Engineer: The target is a polymerase nucleotidyl transferase domain-containing protein from Halobacteria.

Target sequence: MNVLGSNGLVVESLESNQRLVQINRDRLCVPDDPILRIPQPEYHRPVKAAVEELREKISDVVGVILYGSVARGEADRRSDIDLWVLTRSGRAEGQREANAVARDLEEVSFDGDRYAYDIDVEAVQAIPTYTEDIREIVVSGIPIYKTSDFETVENLLLEEGGNDE

Starting minibinder: HKEEEEEEKKRMLRILLNMFFMFLSMPSKLKKKDKITEEELEEFRKLYDELWDFAEELAEKYGSPAAKELLKYLEEFRQ

Predicted structure:
Amino acid sequence: MNVLGSNGLVVESLESNQRLVQINRDRLCVPDDPILRIPQPEYHRPVKAAVEELREKISDVVGVILYGSVARGEADRRSDIDLWVLTRSGRAEGQREANAVARDLEEVSFDGDRYAYDIDVEAVQAIPTYTEDIREIVVSGIPIYKTSDFETVENLLLEEGGNDE
Amino acid sequence: HKEEEEEEKKRMLRILLNMFFMFLSMPSKLKKKDKITEEELEEFRKLYDELWDFAEELAEKYGSPAAKELLKYLEEFRQ
């Protein structure tokens, strides 16, 4: 078994999934940026900024999904940017950091406009209780950031739900 | 029957999903195998073995792509 970027005392063998992604990028013709999947382009910069801050401020982020009206292309001036963050641990601390990120970014202008954020943090420990809610977010949302752990979650959720396209 | 087989596959996938969430919920120190108790290590080994066995069954019996990918992921934790 591997230990991601740290020393193990008992057994070590974890290889980073990031190395595989790097190799595959050398063979791809066009980079795939999940921000570009957001239908309304005015949300590209505010969403990108939020996800970057969340990844910097919250430890052990497994994935970040944009959902709600922004993800569906139905947002208006009253809409919040809905983000869902999955962490391995530290839900309460993660939620405090997310709330601070939201407060800070609501004071920032992007192309002359300000945006409201609604950021929910969930730790993996609570997910068995909320599996159906999480499937809805995964199916309908746009994963802006995901790890190999999150990819496994997606694979299982999509196959279990019968949408195996 | 095809309908019964589909329902059984979905039940097994749901169980596998829940087991994987439990695995992810283990403290990161357990996956690093650093500064852990014997009880914590035994819990990790039990869950890892159960997850592996169940994913193996699902991959073999139903050819589940998600179970096959999970087995590849779990191989990274073998030491």

Analyst: Every structure and outcome here is a computed prediction, with nothing measured in an assay.

Engineer: What happens with lysine in place of the binder's Arg14 and isoleucine in place of Glu76?

Analyst: Predicted affinity is lower, so the starting design remains the baseline. Arg14, on the first helix, forms salt bridges with the target's Glu132 and Glu160, while Glu76 has no steady contact. Lysine's shorter reach might matter, but the new design cannot be placed reliably on the target.

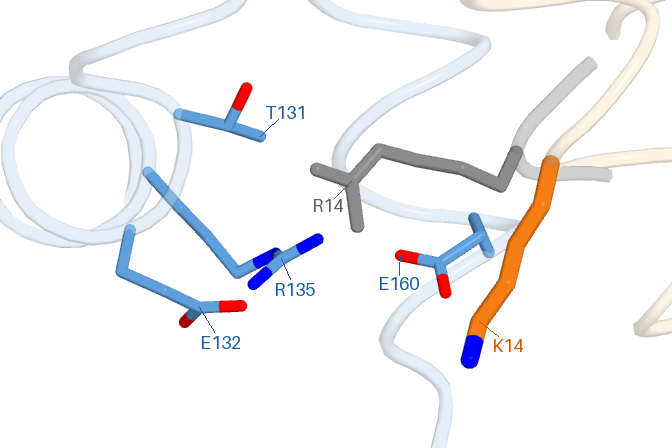
Lysine in place of binder Arg14 near target Glu132 and Glu160, with the old side chain gray, the new one orange and target residues blue. These views use one predicted model apiece and draw its polar contacts as dashes; the text goes by what most predictions agree on, which may be fewer bonds.

Engineer: How about tryptophan in place of Leu17, valine in place of Phe21 and leucine in place of Lys32?

Analyst: This design is predicted to bind far worse, and its position is uncertain. In the baseline, Leu17 rests against the target's Leu156 and Leu157, Phe21 covers target Ile127, Pro128 and Val153, and Lys32 has no stable partner. Tryptophan may crowd that hydrophobic patch, though the swaps cannot be judged separately.

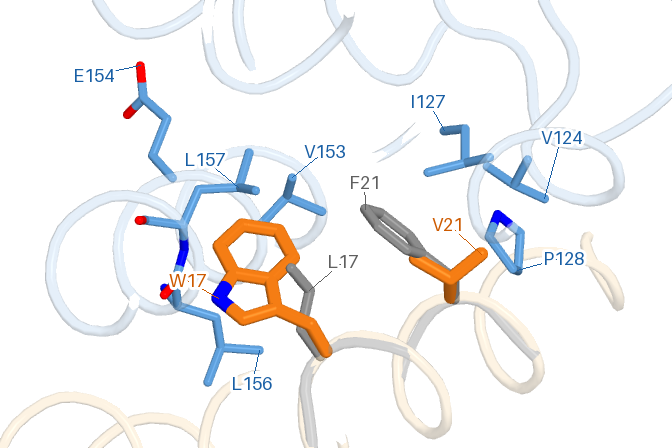
Tryptophan in place of Leu17 and valine in place of Phe21, overlaid on the baseline pose near target Ile127, Leu156 and Leu157.

Engineer: And serine in place of Phe20, with arginine in place of Ser64?

Analyst: It is predicted to bind more weakly, with no dependable arrangement. Phe20 lies against the target's Thr152, Val153 and Leu156, which a small polar serine would probably cover poorly. The other swap removes a loop serine that hydrogen-bonds to target Glu159.

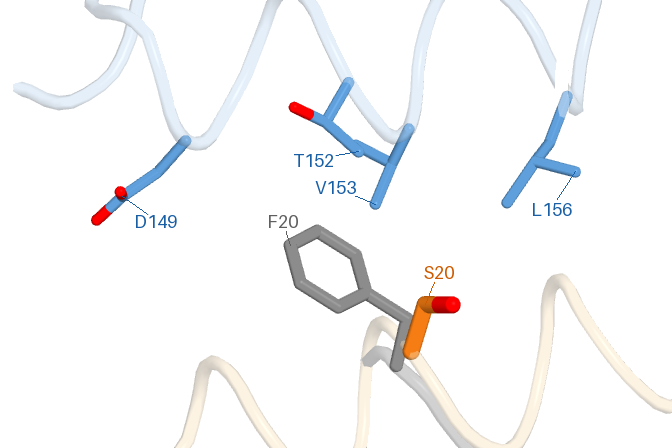
Serine in place of Phe20, near target Thr152, Val153 and Leu156.

Engineer: What about valine in place of Leu16 and aspartate in place of Phe20?

Analyst: Predicted affinity is much lower, and the docking is unresolved. Both original residues touch the target's Leu156. Valine shortens one, and aspartate would bring charge to a largely nonpolar surface near the target's acidic Asp149, a plausible double cost.

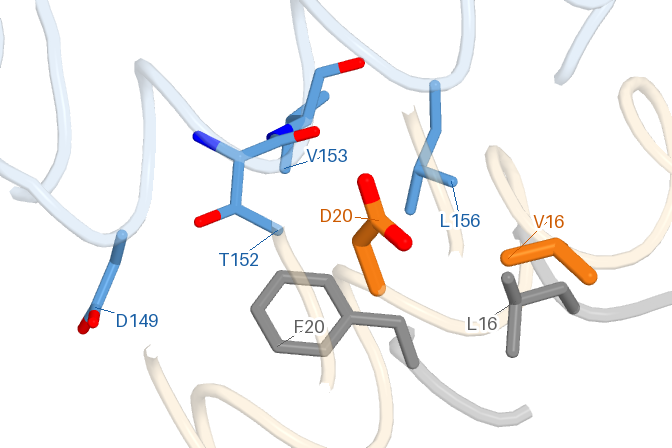
Valine in place of Leu16 and aspartate in place of Phe20, overlaid on the baseline pose near target Asp149 and Leu156.

Engineer: Suppose lysine goes in place of Arg14 and isoleucine in place of Leu24?

Analyst: The design is predicted to bind better and becomes the baseline. Ile24 keeps leucine's contact with target Asp149 and adds Val124. The binder shifts, bringing Phe21 onto target Val124 too. Lys14 loses arginine's salt bridges and only grazes target Glu160, so nonpolar packing seems the likelier source of the gain.

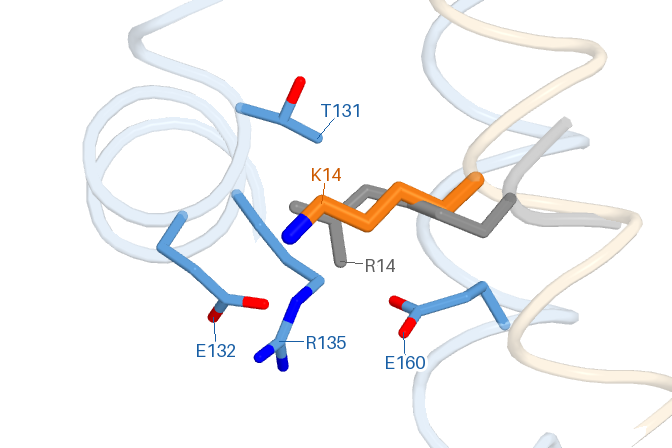
Lysine in place of Arg14, near target Thr131, Glu132, Arg135 and Glu160.

Engineer: Next, histidine in place of Lys10 and asparagine in place of Leu13?

Analyst: It is predicted to bind far more weakly, without a trustworthy pose. Leu13 lies along the target's Glu159 and Glu160, and Lys10 also touches Glu160. Even glutamates offer nonpolar carbons to lean on, which asparagine may cover less well, while histidine gives up most of lysine's charge.

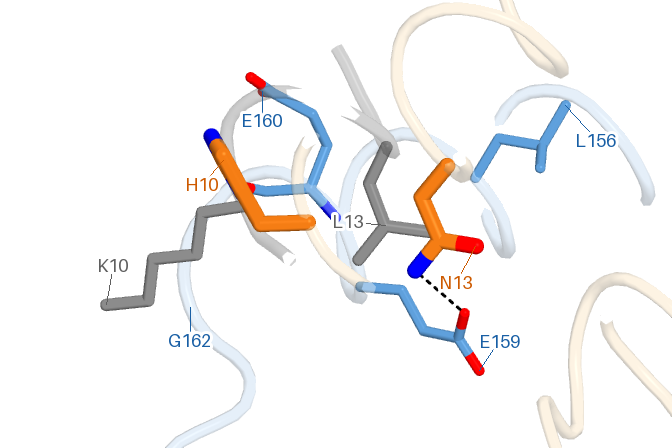
Histidine in place of Lys10 and asparagine in place of Leu13, near target Glu159 and Glu160.

Engineer: And leucine in place of Lys9, with alanine in place of Leu13?

Analyst: That pair is predicted to bind much worse, and no clear complex emerges. Leucine cannot make Lys9's salt bridge with target Glu159, and alanine removes most of the side chain resting on that same glutamate. Either loss could contribute.

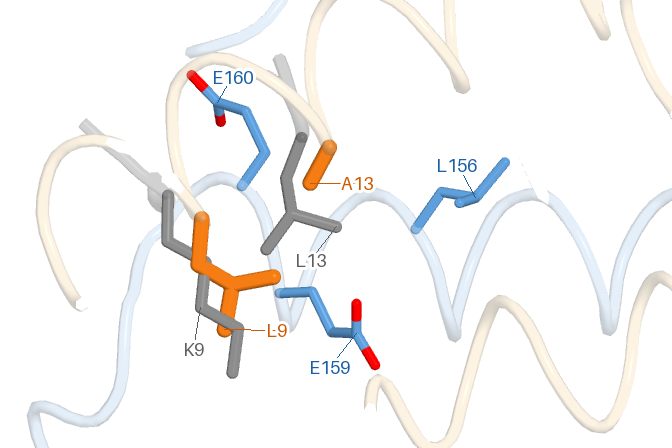
Leucine in place of Lys9 and alanine in place of Leu13, near target Glu159 and Glu160.

Engineer: What comes of glutamate in place of Lys10 and leucine in place of Phe20?

Analyst: Predicted affinity is lower. Glu10 puts negative charge beside the target's Glu160, suggesting repulsion. Leu20 still touches target Thr152 and Val153, trading Asp149 for Leu156, while the binder's Phe21 comes away from target Val124.

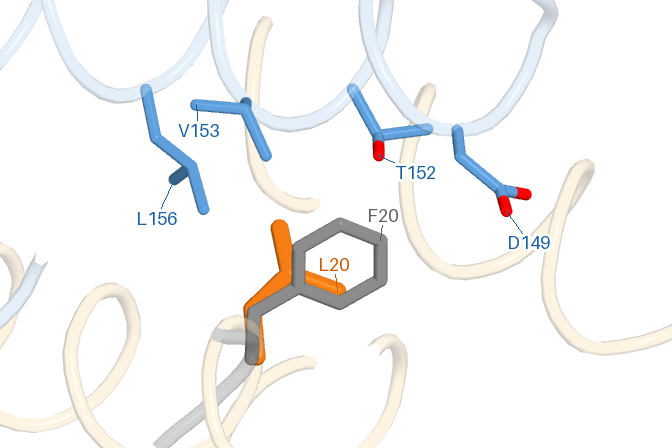
Leucine in place of Phe20, near target Asp149, Thr152, Val153 and Leu156.

Engineer: How about arginine in place of Asn18 and tyrosine in place of Phe20?

Analyst: The design is predicted to bind far worse, with its placement in doubt. Asn18 sits against the target's Pro128, where arginine may be too bulky. Tyrosine adds a hydroxyl that could be hard to accommodate around target Thr152 and Val153.

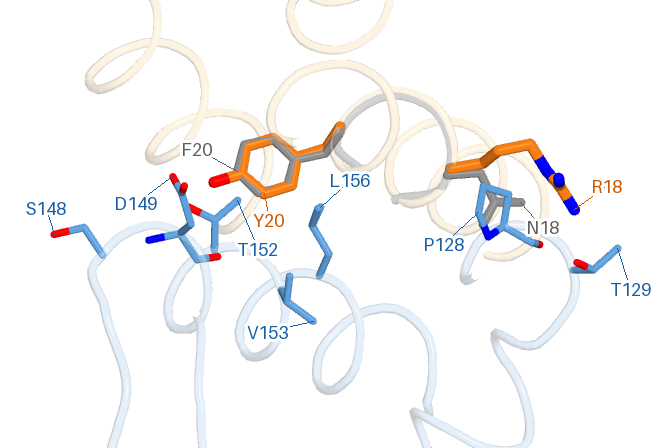
Arginine in place of Asn18 and tyrosine in place of Phe20, overlaid on the baseline pose near target Pro128, Thr152 and Val153.

Engineer: And tyrosine in place of Lys2, with valine in place of Phe21?

Analyst: It is predicted to bind far more tightly and is the new baseline. Neither residue at position 2 holds a target contact. Val21 keeps target Val124 and Ile127 and trades Val153 for Pro128, while the binder's Leu17 now reaches Ile127 too. The smaller side chain may let the helix seat better. Valine also appeared in the weaker design with tryptophan at 17, so its value likely depends on its neighbors.

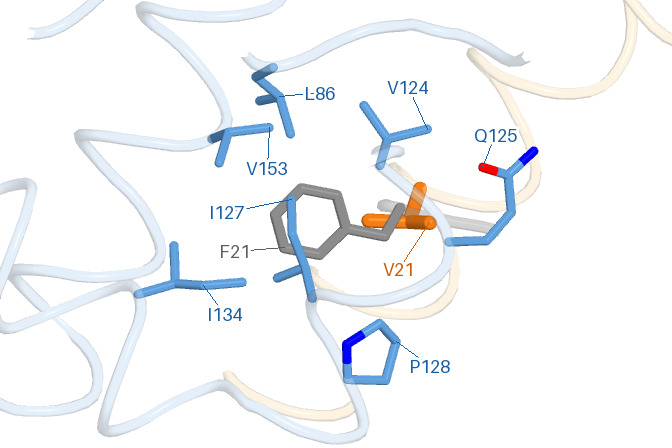
Valine in place of Phe21, near target Val124, Ile127, Pro128 and Val153.

Engineer: What about threonine in place of Glu6, asparagine in place of Leu13 and glutamine in place of Ile24?

Analyst: Predicted affinity is far lower, and the pose is unreliable. Glu6 has no steady contact, but the other swaps turn two packing residues polar: Leu13 beside target Glu159 and Glu160, and Ile24 beside Val124 and Asp149. Those are the likelier causes.

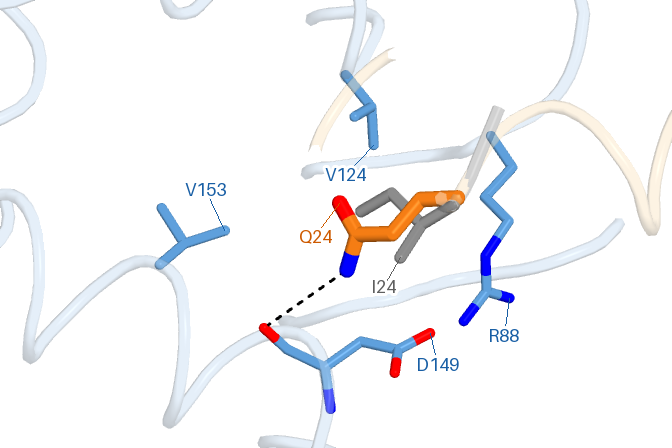
Glutamine in place of Ile24, near target Arg88, Val124 and Asp149.

Engineer: Then glutamate in place of Lys14, proline in place of Leu16 and glutamate in place of Pro65?

Analyst: This is predicted to bind much more weakly, with no settled position. Lys14 and Pro65 only brush the target's Glu160 and Glu159, respectively, so both new glutamates could meet like charges. Proline may also distort the first helix where Leu16 meets target Leu156.

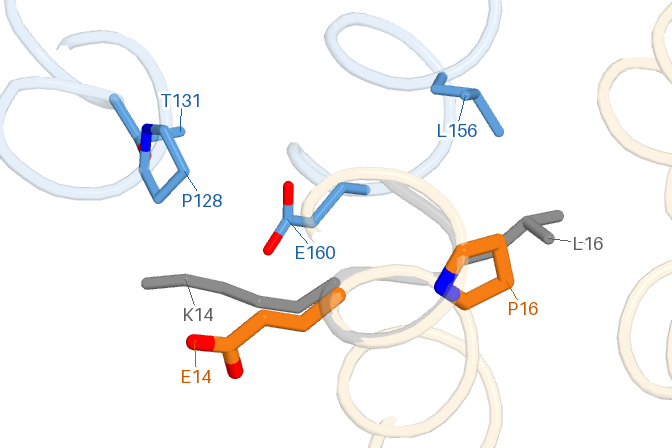
Glutamate in place of Lys14 and proline in place of Leu16, near target Leu156 and Glu160.

Engineer: And methionine in place of Leu13, tyrosine in place of Leu17 and aspartate in place of Glu69?

Analyst: The design is predicted to bind far worse. Met13 keeps target Glu159 but loses Glu160, and the binder's Leu70 leaves target Thr152. Yet Tyr17 retains leucine's partners, target Ile127, Leu156 and Leu157, and position 69 still just skims target Asn155. The contacts hardly explain so large a drop.

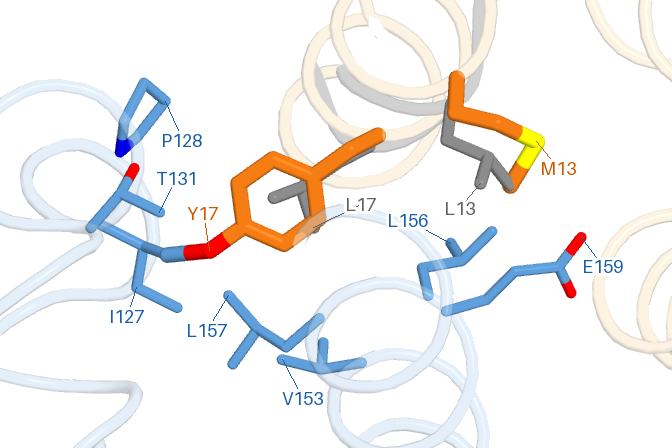
Methionine in place of Leu13 and tyrosine in place of Leu17, near target Ile127, Leu156, Leu157 and Glu159.

Engineer: What about arginine in place of Lys14, valine in place of Phe20 and aspartate in place of Glu76?

Analyst: Predicted affinity is higher, and all three swaps enter the baseline. Arg14 regains its salt bridges with target Glu132 and Glu160, despite the nearby positive Arg135. Val20 touches target Leu156 instead of Asp149, Thr152 and Val153, and position 76 still has no steady contact. The binder's Lys31 also pairs with target Asp149. The new salt bridges may help, but no swap is isolated.

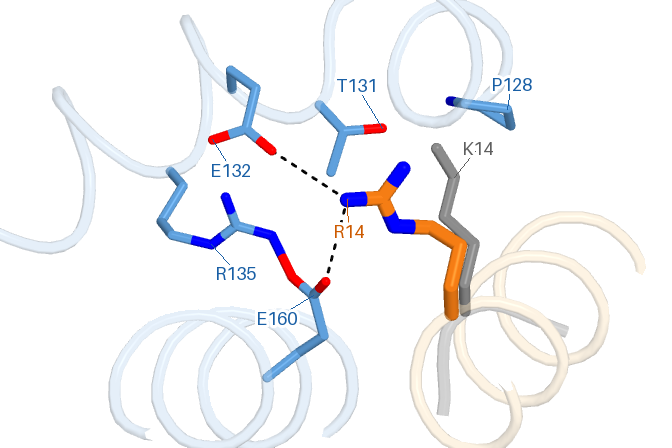
Arginine in place of Lys14, near target Thr131, Glu132, Arg135 and Glu160.

Engineer: How about alanine in place of Ser25, aspartate in place of Pro27 and threonine in place of Leu70?

Analyst: It is predicted to bind more tightly and takes over as the baseline. Ala25 and Thr70 keep the old contacts with target Gln125 and Thr152, respectively, and position 27 has no stable partner. The binder's Val20 gains target Thr152 and Val21 regains Val124, while Lys31 loses both its salt bridge and its closeness to the target's like-charged Arg88. Alanine and the removal of proline might also steady the first helix.

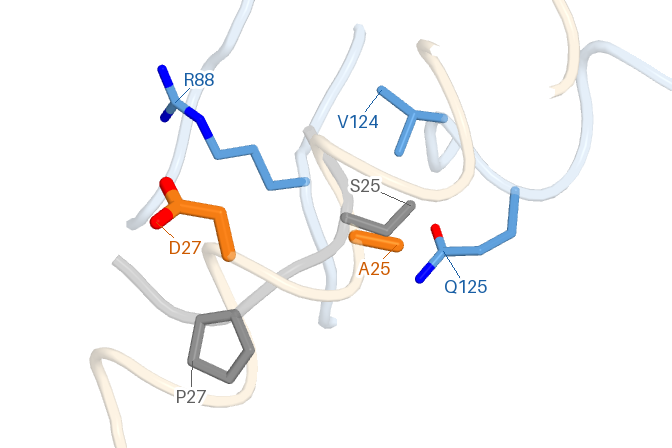
Alanine in place of Ser25 and aspartate in place of Pro27, near target Arg88, Val124 and Gln125.

Engineer: And valine in place of Arg14, glycine in place of Glu69 and lysine in place of Tyr73?

Analyst: That design is predicted to bind worse. Val14 touches target Glu160 but loses both salt bridges. Gly69 gives up a faint contact with target Asn155 and may loosen the third helix, where Thr70 leaves target Thr152. Lys73 forms a salt bridge with target Asp149, where tyrosine made a hydrogen bond, but that apparently does not compensate.

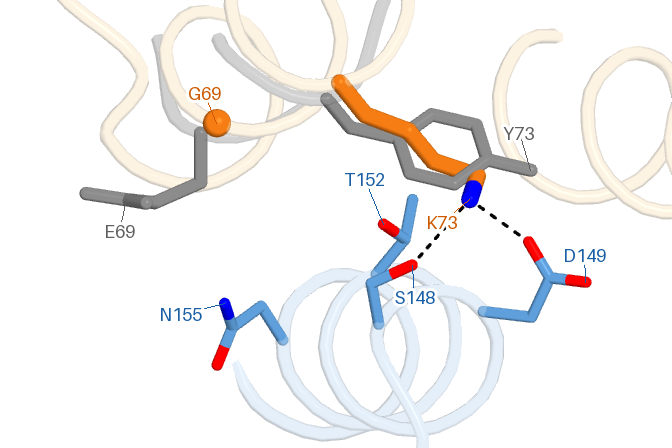
Glycine in place of Glu69 and lysine in place of Tyr73, near target Ser148, Asp149, Thr152 and Asn155.

Engineer: Which design comes out best overall?

Analyst: The baseline carrying Tyr2, Val20, Val21, Ile24, Ala25, Asp27, Thr70 and Asp76. It is predicted to bind far better than the start, with a confidently modelled interface.

Its sequence: HYEEEEEEKKRMLRILLNMVVMFIAMDSKLKKKDKITEEELEEFRKLYDELWDFAEELAEKYGSPAAKETLKYLEDFRQ

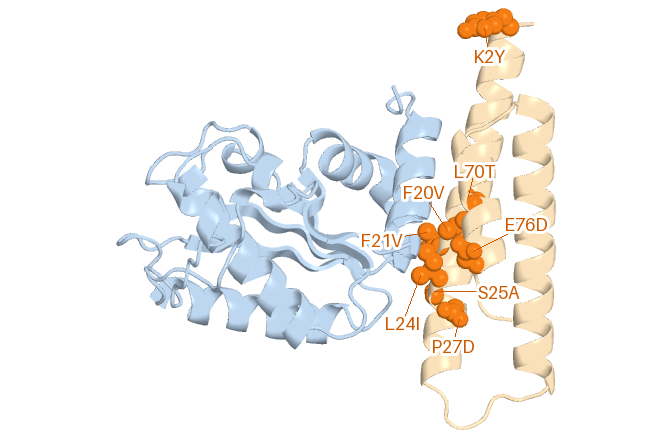
The whole final complex, with the target pale blue, the binder pale orange and side chains that differ from the start as orange spheres.

Engineer: So what does this target want from a binder?

Analyst: The predictions favor a first helix with modest-sized nonpolar side chains. The binder's Leu16, Leu17, Val20, Val21 and Ile24 cover the target's Val124, Ile127, Pro128, Thr152, Val153, Leu156 and Leu157, while binder Leu13 lies along target Glu159 and Glu160.

At the edge, they favor positive charge, with binder Lys9 meeting target Glu159 and Arg14 meeting Glu132 and Glu160, although lysine at 14 is workable in some settings. The binder's Ser64 and the backbone of Ala66 also hydrogen-bond to target Glu159, Tyr73 hydrogen-bonds to Asp149, and Lys32 pairs with Asp60.

They disfavor aromatics at binder position 17, polar groups at 20 or 24, replacing Leu13, proline at 16, and acids at 10 or 14. Because the swaps came in groups, each preference remains an inference.